The surface that this nanobody covers on its target, a peptidase from Desulfocurvibacter africanus, consists mostly of loops, with a few residues from helices. It mixes aromatic and aliphatic side chains with charged groups and exposed backbone. All structures and binding effects described here are computed, not measured.

Target sequence: MDYIPKYFIIHELMSREDLAKLSQRVNWEQIAWQIFDPRILQVADLIRKRYGKMVCNTWHWGGVCHYRGWRSSECTVGTEYSQHRFGRAIDLIPVEVVVEEIRKDIKAGEDFHWITCIEQNVSWLHVDCRNYKGLLLV

Starting nanobody: QVQLQESGGGLVQAGGSLRLSCAASGTIDGIVYMGWYRQAPGKERELVAGIYINGLTEYADSVKSRFTISRDNAKNTVYLQMNSLKPEDTAVYYCAAQDRDAHRPDYWGQGTQVTVSS

Predicted structure:
Amino acid sequence: MDYIPKYFIIHELMSREDLAKLSQRVNWEQIAWQIFDPRILQVADLIRKRYGKMVCNTWHWGGVCHYRGWRSSECTVGTEYSQHRFGRAIDLIPVEVVVEEIRKDIKAGEDFHWITCIEQNVSWLHVDCRNYKGLLLV
Amino acid sequence: QVQLQESGGGLVQAGGSLRLSCAASGTIDGIVYMGWYRQAPGKERELVAGIYINGLTEYADSVKSRFTISRDNAKNTVYLQMNSLKPEDTAVYYCAAQDRDAHRPDYWGQGTQVTVSS
């Protein structure tokens, strides 16, 4: 059972270098989506549907954002055990609402039961589906 | 549909300045991003600067301290102020816009030539 996001394409969720390596393989697109936990992909779609446009990676269009989705073991961004490396995290910048509005709704528990961690005091929305009971605030 | 009208290109000597304008018209309610891209002969089109409706901006490293993007929401117009121009800035500059449902900029202007002489 696989989930393919309605509102995101794979280029928004992988870095240029990771996708370049993967694209050399047969069935690379299926493999790319299989890297992700389907819960984080469904969370991403829900957030986009509810709050409008979310900026993730932009490198495919010449933008400067590369590492807001999955990070391979070779990625130098983030910590060694970042949930991004397990396909369970995504960083999003909302452009139609204030990020704290989304955080407030997640903390209230409405329709976001798969989210088990958010970061506070940063300008982007970090969400992940790590193995944790409840909601970890970091 | 969205139409993008560019203006302000031309010939300028190195060290000079130009200001590009791009006015958006049509069904613009869904546009969440406008930006400038450039393409020199034989090269890929690349981002120069972009601005989202919340004011977030992004710049290519090669232009970061020299170019400034801004938006006049009342006129639905974005501007690119290009200072300290170099011959390597020579390119066709394209205005682009992105609808909230698009995964990439999906509206493009016809382009305006910027030529920087040494």
């Amino acid at each position: 059972m696989d989930y393919i996001p309605k509102y995101f394409i794979i280029h928004e969720l992988m870095s240029r270098e990771d996708l370049a390596k993967l694209s050399q393989r047969v069935n690379w697109e299926q493999i790319a989506w299989q890297i992700f936990d389907p819960r984080i992909l469904q969370v991403a779609d829900l957030i986009r549907k509810r709050y409008g446009k979310m900026v993730c990676n932009t490198w495919h269009w010449g933008g400067v954002c590369h590492y807001r989705g999955w990070r391979s073991s070779e990625c130098t961004v983030g910590t060694e055990y970042s949930q991004h490396r397990f396909g369970r995290a995504i960083d999003l910048i909302p452009v139609e609402v204030v990020v704290e509005e989304i955080r407030k709704d997640i903390k209230a528990g409405e329709d976001f039961h798969w989210i088990t961690c958010i970061e506070q005091n940063v300008s982007w929305l970090h969400v992940d589906c790590r193995n944790y009971k409840g909601l970890l605030l970091v | 549909q969205v139409q993008l009208q560019e203006s302000g290109g031309g010939l300028v000597q190195a060290g000079g300045s130009l200001r590009l304008s791009c006015a958006a018209s049509g069904t613009i309610d869904g546009i969440v991003y406008m930006g400038w891209y450039r393409q020199a002969p034989g090269k890929e089109r690349e981002l120069v600067a972009g601005i989202y409706i919340n004011g977030l901006t992004e710049y290519a490293d090669s232009v970061k301290s020299r170019f400034t993007i801004s938006r006049d929401n009342a006129k639905n117009t974005v501007y690119l102020q290009m200072n300290s121009l170099k011959p390597e800035d020579t390119a066709v500059y394209y205005c682009a816009a992105q609808d909230r449902d698009a995964h990439r900029p999906d509206y493009w202007g016809q382009g305006t030539q910027v030529t920087v002489s040494s």

Residues are numbered sequentially along each chain, without an antibody numbering scheme. Substitutions are always in the binder, and each step is compared with the reference, the best design so far.

## Step 1: Positions 58, 101 and 102

Does E58G+D101E+A102G at least match the reference? No, it is predicted to fall far short. In the reference, Glu58 grazes the target's Thr58, Gly63 and Val64, Asp101 forms a salt bridge with its Arg48, and the Ala102 backbone hydrogen-bonds to its Lys53. The variant has no reliable pose. Extra glycines may loosen the loops, but no single substitution can be blamed.

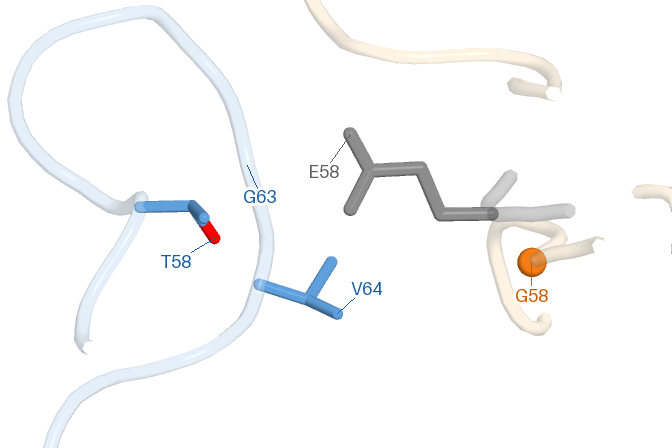
E58G near the target's Thr58, Gly63 and Val64, with the old side chain gray, the new one orange and target residues blue. The close-ups each come from a single predicted structure, whose polar contacts are dashed; the text follows the consensus of the predictions, so the two can differ.

## Step 2: Position 98

Would Q98Y strengthen the binder's grip? No, predicted binding stays roughly where it is. Gln98 in CDR3 only brushes the target's Lys53, whereas tyrosine rests against both Lys53 and Trp61. The binder's Tyr37 also takes over from Leu47 against the target's Gly62. The added contact brings no clear benefit, so Gln98 stays.

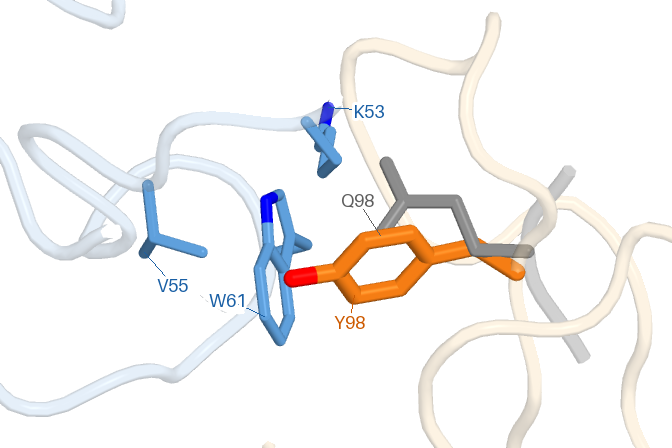
Q98Y with the target's Lys53, Val55 and Trp61.

## Step 3: Positions 52, 58 and 100

Which way does binding move with Y52N+E58A+R100N? Sharply downward, the prediction says, and the binder cannot be placed with confidence. Besides trimming the lightly engaged Glu58, this removes the Tyr52 ring from the target's Val55 and Val95, and the Arg100 charge from its Glu96. Either loss could matter, but the step does not separate them.

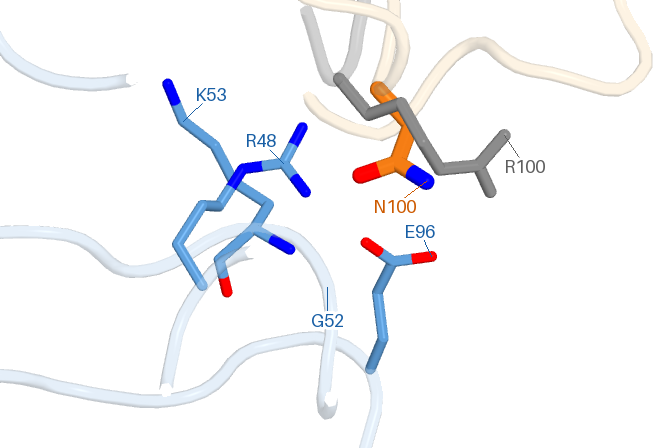
R100N, laid onto the reference pose, with the target's Arg48, Gly52, Lys53 and Glu96.

## Step 4: Position 54

Should N54W be a priority to make? No, predicted binding falls steeply. Asn54 in CDR2 hydrogen-bonds to the backbone of the target's Pro94 and lies against its Val95. Tryptophan yields no dependable pose, perhaps because its large ring cannot fit where a small amide meets the backbone.

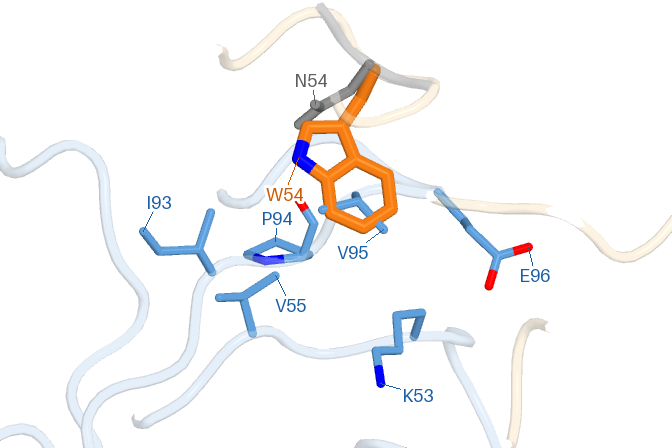
N54W, laid onto the reference pose, near the target's Pro94, Val95 and Glu96.

## Step 5: Position 58

Does binding get worse or better with E58D? Better, by prediction. The shorter acid in CDR2 remains peripheral, skimming the target's Trp61 and Val64 instead of Thr58, Gly63 and Val64. Elsewhere, the binder's Gln98 gains a hydrogen bond to the target's Lys53, so the benefit may be indirect. E58D enters the reference.

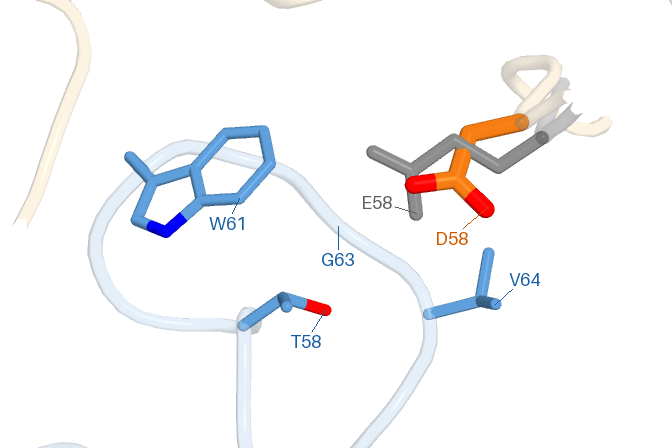
E58D with the target's Thr58, Trp61, Gly63 and Val64.

## Step 6: Positions 33, 52 and 53

How does Y33F+Y52K+I53Y affect the bound state? It is predicted to be strongly destabilised, with no trustworthy pose. In the reference, Tyr33 leans on the target's Trp61, Tyr52 covers its Val55 and Val95, and Ile53 lightly touches its Val95 and Glu96. A lysine charge beside the valines is a plausible problem, though the other substitutions may contribute.

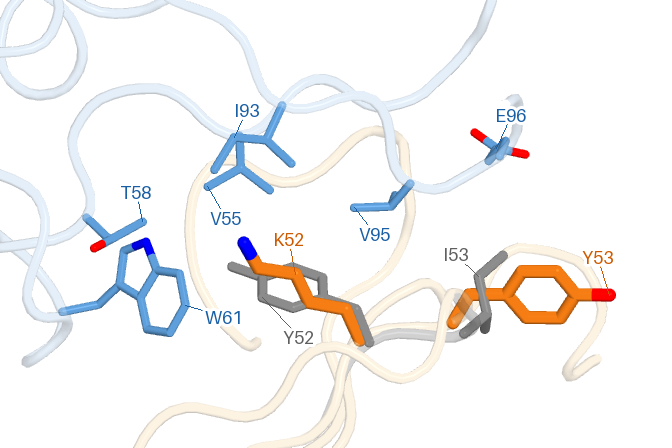
I53Y and Y52K, laid onto the reference pose, near the target's Val55, Ile93, Val95 and Glu96.

## Step 7: Position 100

Is R100F at least as good as the reference? No, it is computed to be far worse. Arg100 in CDR3 forms a salt bridge with the target's Glu96 while its backbone hydrogen-bonds to the target's Arg48. Phenylalanine cannot pair with an acid, which may be why no convincing pose emerges.

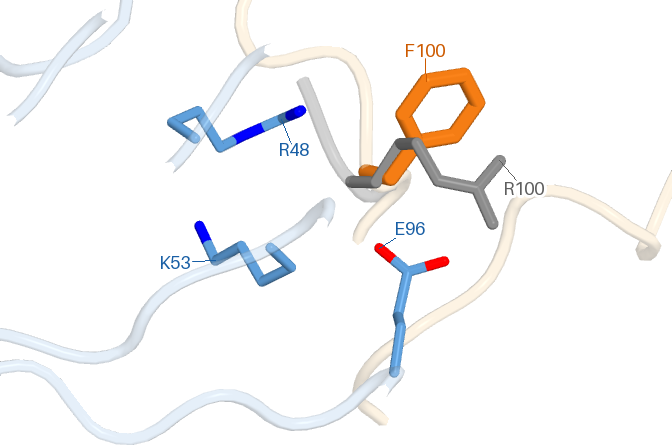
R100F, laid onto the reference pose, with the target's Arg48, Lys53 and Glu96.

## Step 8: Position 54

Would N54G tighten the hold on the target? No, it weakens the modelled grip. Glycine makes a backbone-to-backbone hydrogen bond with the target's Val95, but gives up asparagine's packing there and its bond to the Pro94 backbone. The amide side chain seems to supply more than backbone alone can.

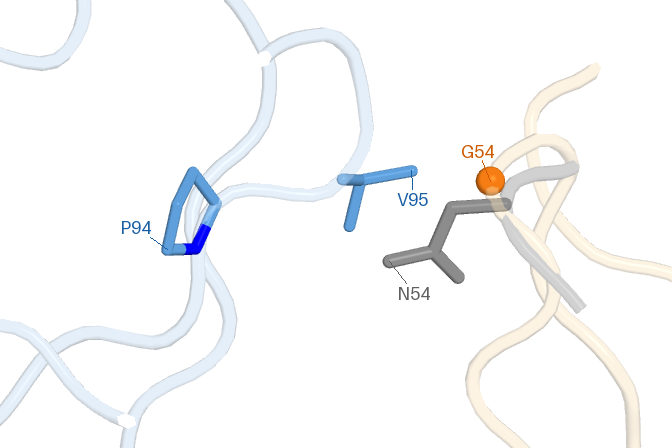
N54G with the target's Pro94 and Val95.

## Step 9: Position 33

In which direction does Y33I shift binding? Upward: predicted binding improves. Tyr33 in CDR1 lies against the target's Trp61, while isoleucine settles on its Val95. The binder's Val32 joins it there, Tyr52 replaces Leu56 against the target's Ile93, and Leu47 trades packing on the target's Gly62 for a backbone hydrogen bond. The binder's Tyr37 loses its bond to the Trp61 backbone.

The compact, branched side chain appears to seat the binder better on the hydrophobic patch around Val95. Y33I is carried forward.

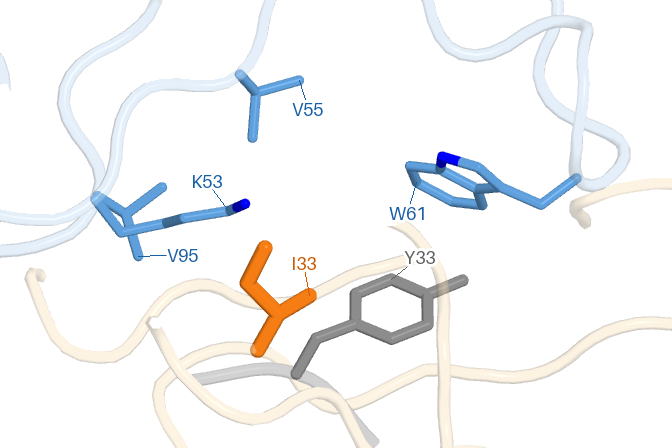
Y33I with the target's Lys53, Val55, Trp61 and Val95.

## Step 10: Position 33

Does I33L deserve priority? No, expected binding drops a long way. Leucine contacts the target's Trp61 instead of Val95, and the binder's Tyr37 regains its bond to the Trp61 backbone. Meanwhile Tyr52 leaves the target's Ile93, and Asn54 loses its hydrogen bonds to the Val95 backbone. Leucine is isoleucine's isomer, branching one carbon farther out, so shape probably matters here beyond hydrophobicity.

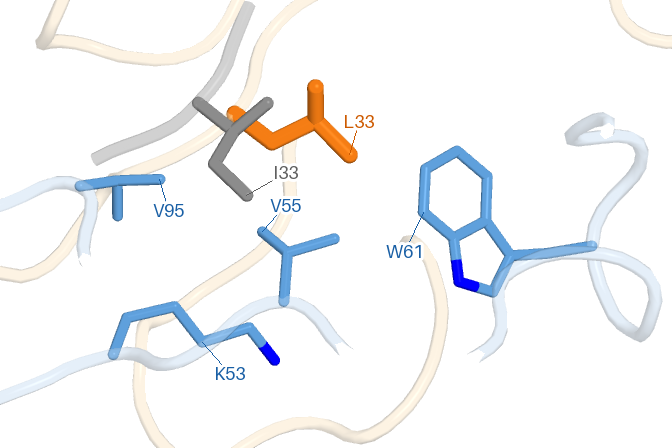
I33L with the target's Lys53, Val55, Trp61 and Val95.

## Step 11: Position 54

Is binding better or worse with N54M? Worse, according to the prediction. In the current reference, Asn54 hydrogen-bonds to the backbone of the target's Pro94, Val95 and Val97, and nestles against Val95 and Glu96. Methionine retains only the packing on Glu96. Together with tryptophan and glycine, it suggests that this spot needs a compact polar side chain.

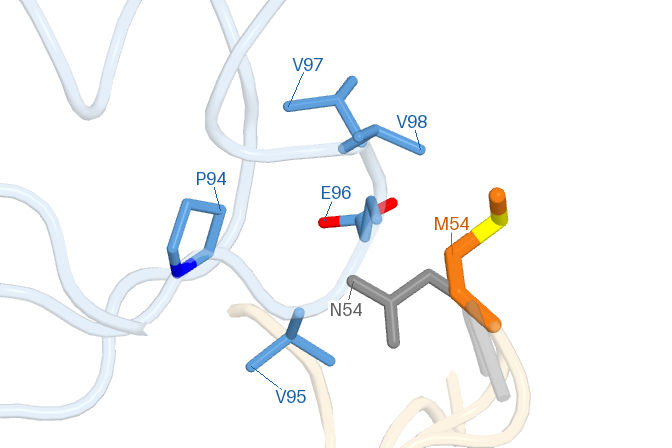
N54M beside the target's loop from Pro94 to Val98.

## Step 12: Position 29

What does D29S do to the bound state? It leaves it essentially unaltered in the model. Neither aspartate nor serine at this CDR1 position keeps a lasting contact with the target, so the lost charge has no evident partner. The reference keeps Asp29.

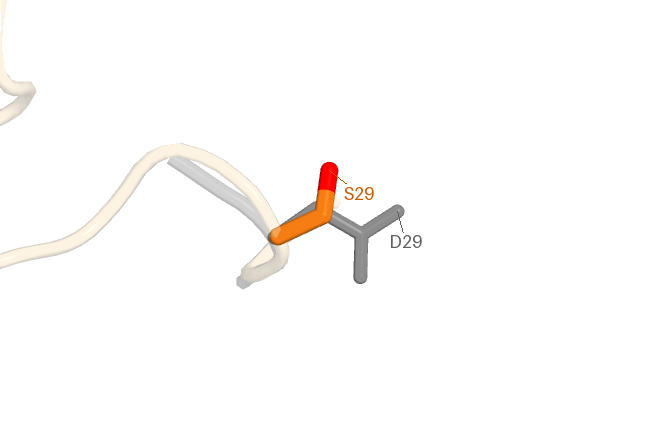
D29S, with no target residue close enough to be drawn.

## Step 13: Position 52

Can Y52M equal the reference? No, its predicted binding falls short. Tyr52 in CDR2 spans the target's Val55, Ile93 and Val95, and methionine reaches only Ile93 and Val95. A broad ring probably covers this patch better than a slender, flexible chain.

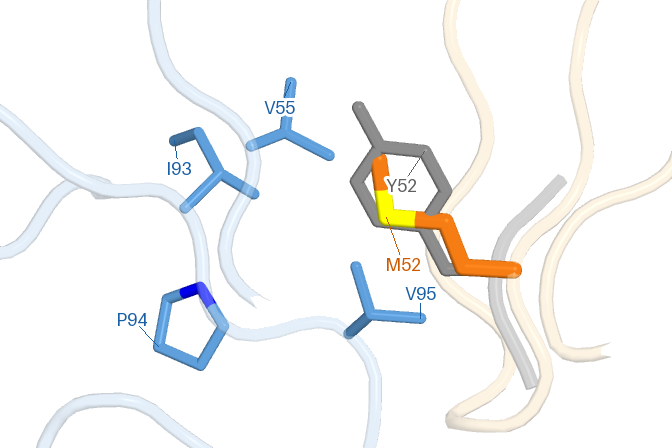
Y52M with the target's Val55, Ile93, Pro94 and Val95.

## Step 14: Position 103

Would H103P give a firmer grip? No, the computed grip is weaker. His103 in CDR3 fits against the target's Phe8, Ile9 and Glu12 and hydrogen-bonds to Glu12. Proline keeps only the Ile9 contact and a backbone hydrogen bond to the target's His60. It lacks histidine's reach and polar ring nitrogens, which likely explains the loss.

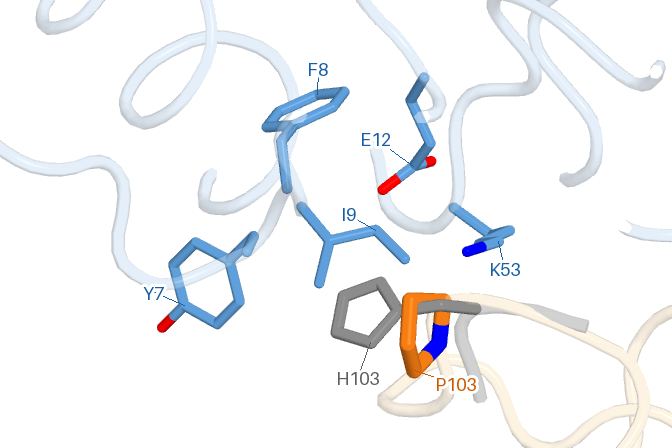
H103P with the target's Tyr7, Phe8, Ile9, Glu12 and Lys53.

## Step 15: Positions 30, 58 and 104

Where does G30N+D58E+R104Y take binding? Upward, in the prediction. Position 30 makes no sustained target contact before or after. Asp58 has none by now either, and the restored glutamate just grazes the target's Val64. In CDR3, Tyr104 rests on the target's Trp61, as Arg104 does in the reference.

An aromatic partner may suit Trp61, but the contacts hardly change and no substitution can be credited alone. All three pass into the reference, undoing E58D.

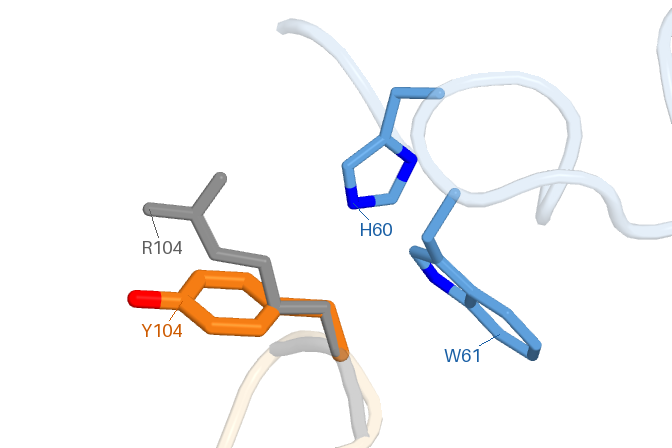
R104Y with the target's His60 and Trp61.

## Step 16: Positions 52, 101 and 103

Is Y52V+D101W+H103Y worth prioritizing? No, predicted binding is far lower. Val52 keeps the target's Val95 but misses Val55 and Ile93. Trp101 only skims the target's Tyr7 and Arg48, with Asp101's salt bridge gone. Tyr103 still lies on the target's Tyr7, Phe8 and Ile9, but loses Glu12 and bonds instead to the Lys6 backbone and, through its own backbone, to His60.

New contacts, including the binder's Tyr104 against the target's Ile9 and His60, apparently cannot compensate. Each substitution's share is unknown.

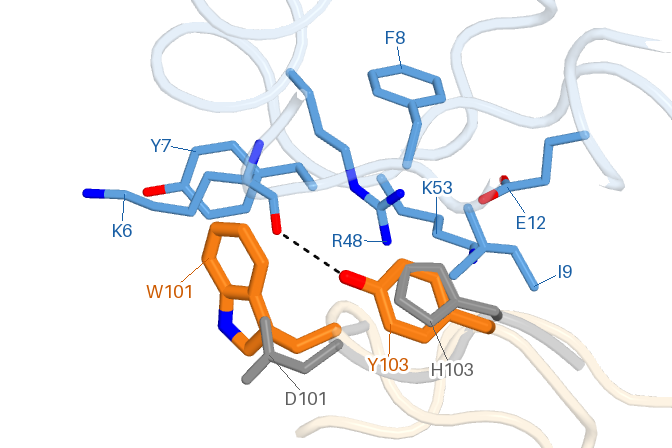
H103Y and D101W near the target's Lys6, Tyr7, Phe8, Ile9, Glu12 and Arg48.

## Step 17: Position 100

On the current reference, is binding likely to rise or fall with R100F? It is predicted to fall a long way. This time there is a pose to inspect: phenylalanine preserves the backbone hydrogen bond to the target's Arg48 but loses both the salt bridge and the packing with Glu96. The binder's His103 also stops packing against the target's Glu12, and Tyr104 leaves its Trp61. New contacts from Ile33 and Gln98 to the target's Lys53 do not seem to replace the charge pair.

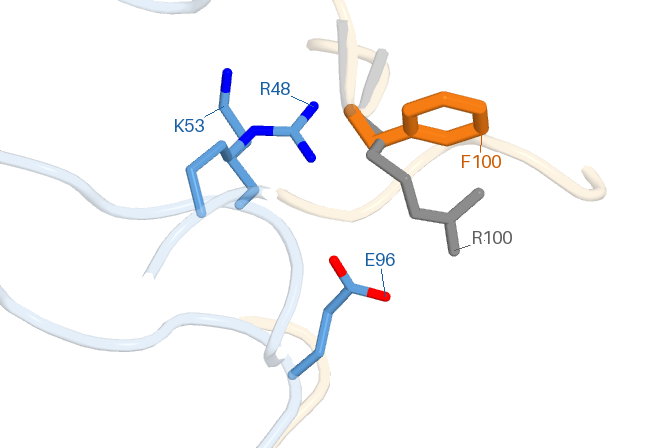
R100F with the target's Arg48, Lys53 and Glu96.

## Step 18: Position 33

How does I33L affect the current reference's bound state? It is greatly destabilised in the model. Leucine again exchanges the target's Val95 for Trp61, and the binder's Tyr37 and Leu47 gain contacts around Trp61 and Gly62. Its Val32 loses the target's Val95 and Glu96, and framework Glu44 loses a salt bridge with the target's Arg16. As in step 10, extra contact near Trp61 appears a poor trade for the Val95 loop.

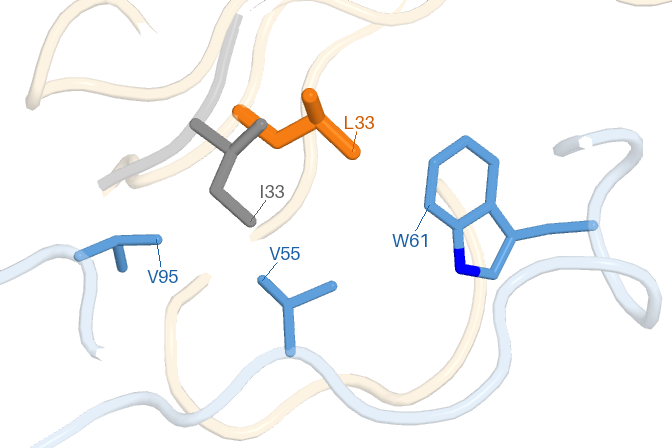
I33L with the target's Val55, Trp61 and Val95.

## What the target favors

The best design comes from step 15 and differs from the start by G30N+Y33I+R104Y. It is predicted to bind far better than the starting nanobody, with a confidently modelled interface.

Final nanobody: QVQLQESGGGLVQAGGSLRLSCAASGTIDNIVIMGWYRQAPGKERELVAGIYINGLTEYADSVKSRFTISRDNAKNTVYLQMNSLKPEDTAVYYCAAQDRDAHYPDYWGQGTQVTVSS

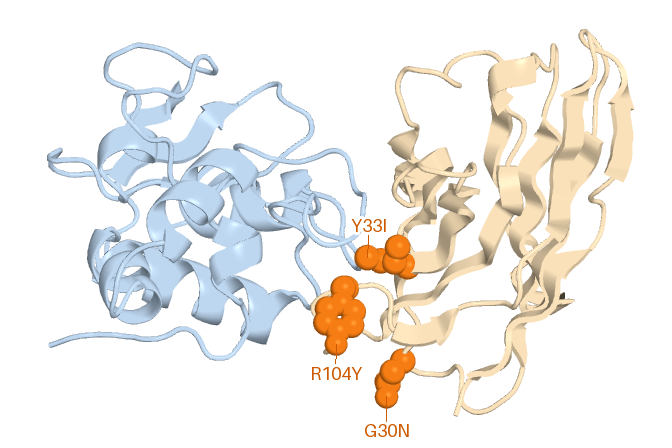
The final complex, with the target pale blue, the binder pale orange and side chains that differ from the start as orange spheres.

The predictions favor close coverage of the target's Val55, Ile93 and Val95: isoleucine at binder position 33, a broad tyrosine ring at 52, and a compact asparagine at 54 to hydrogen-bond with the adjoining backbone. In CDR3 they favor Arg100 opposite the target's Glu96 and His103 reaching its Glu12. Asp101 against the target's Arg48 and Tyr104 on its Trp61 belong to the best design, though neither is tested alone. Binder positions 29 and 98 tolerate the substitutions tried, and the preference at 58 remains unsettled.

The predictions argue against leucine at 33, methionine at 52, tryptophan, glycine or methionine at 54, phenylalanine at 100 and proline at 103. More broadly, they discourage giving up a matched polar partner or the fit around the target's Val95 for extra packing elsewhere.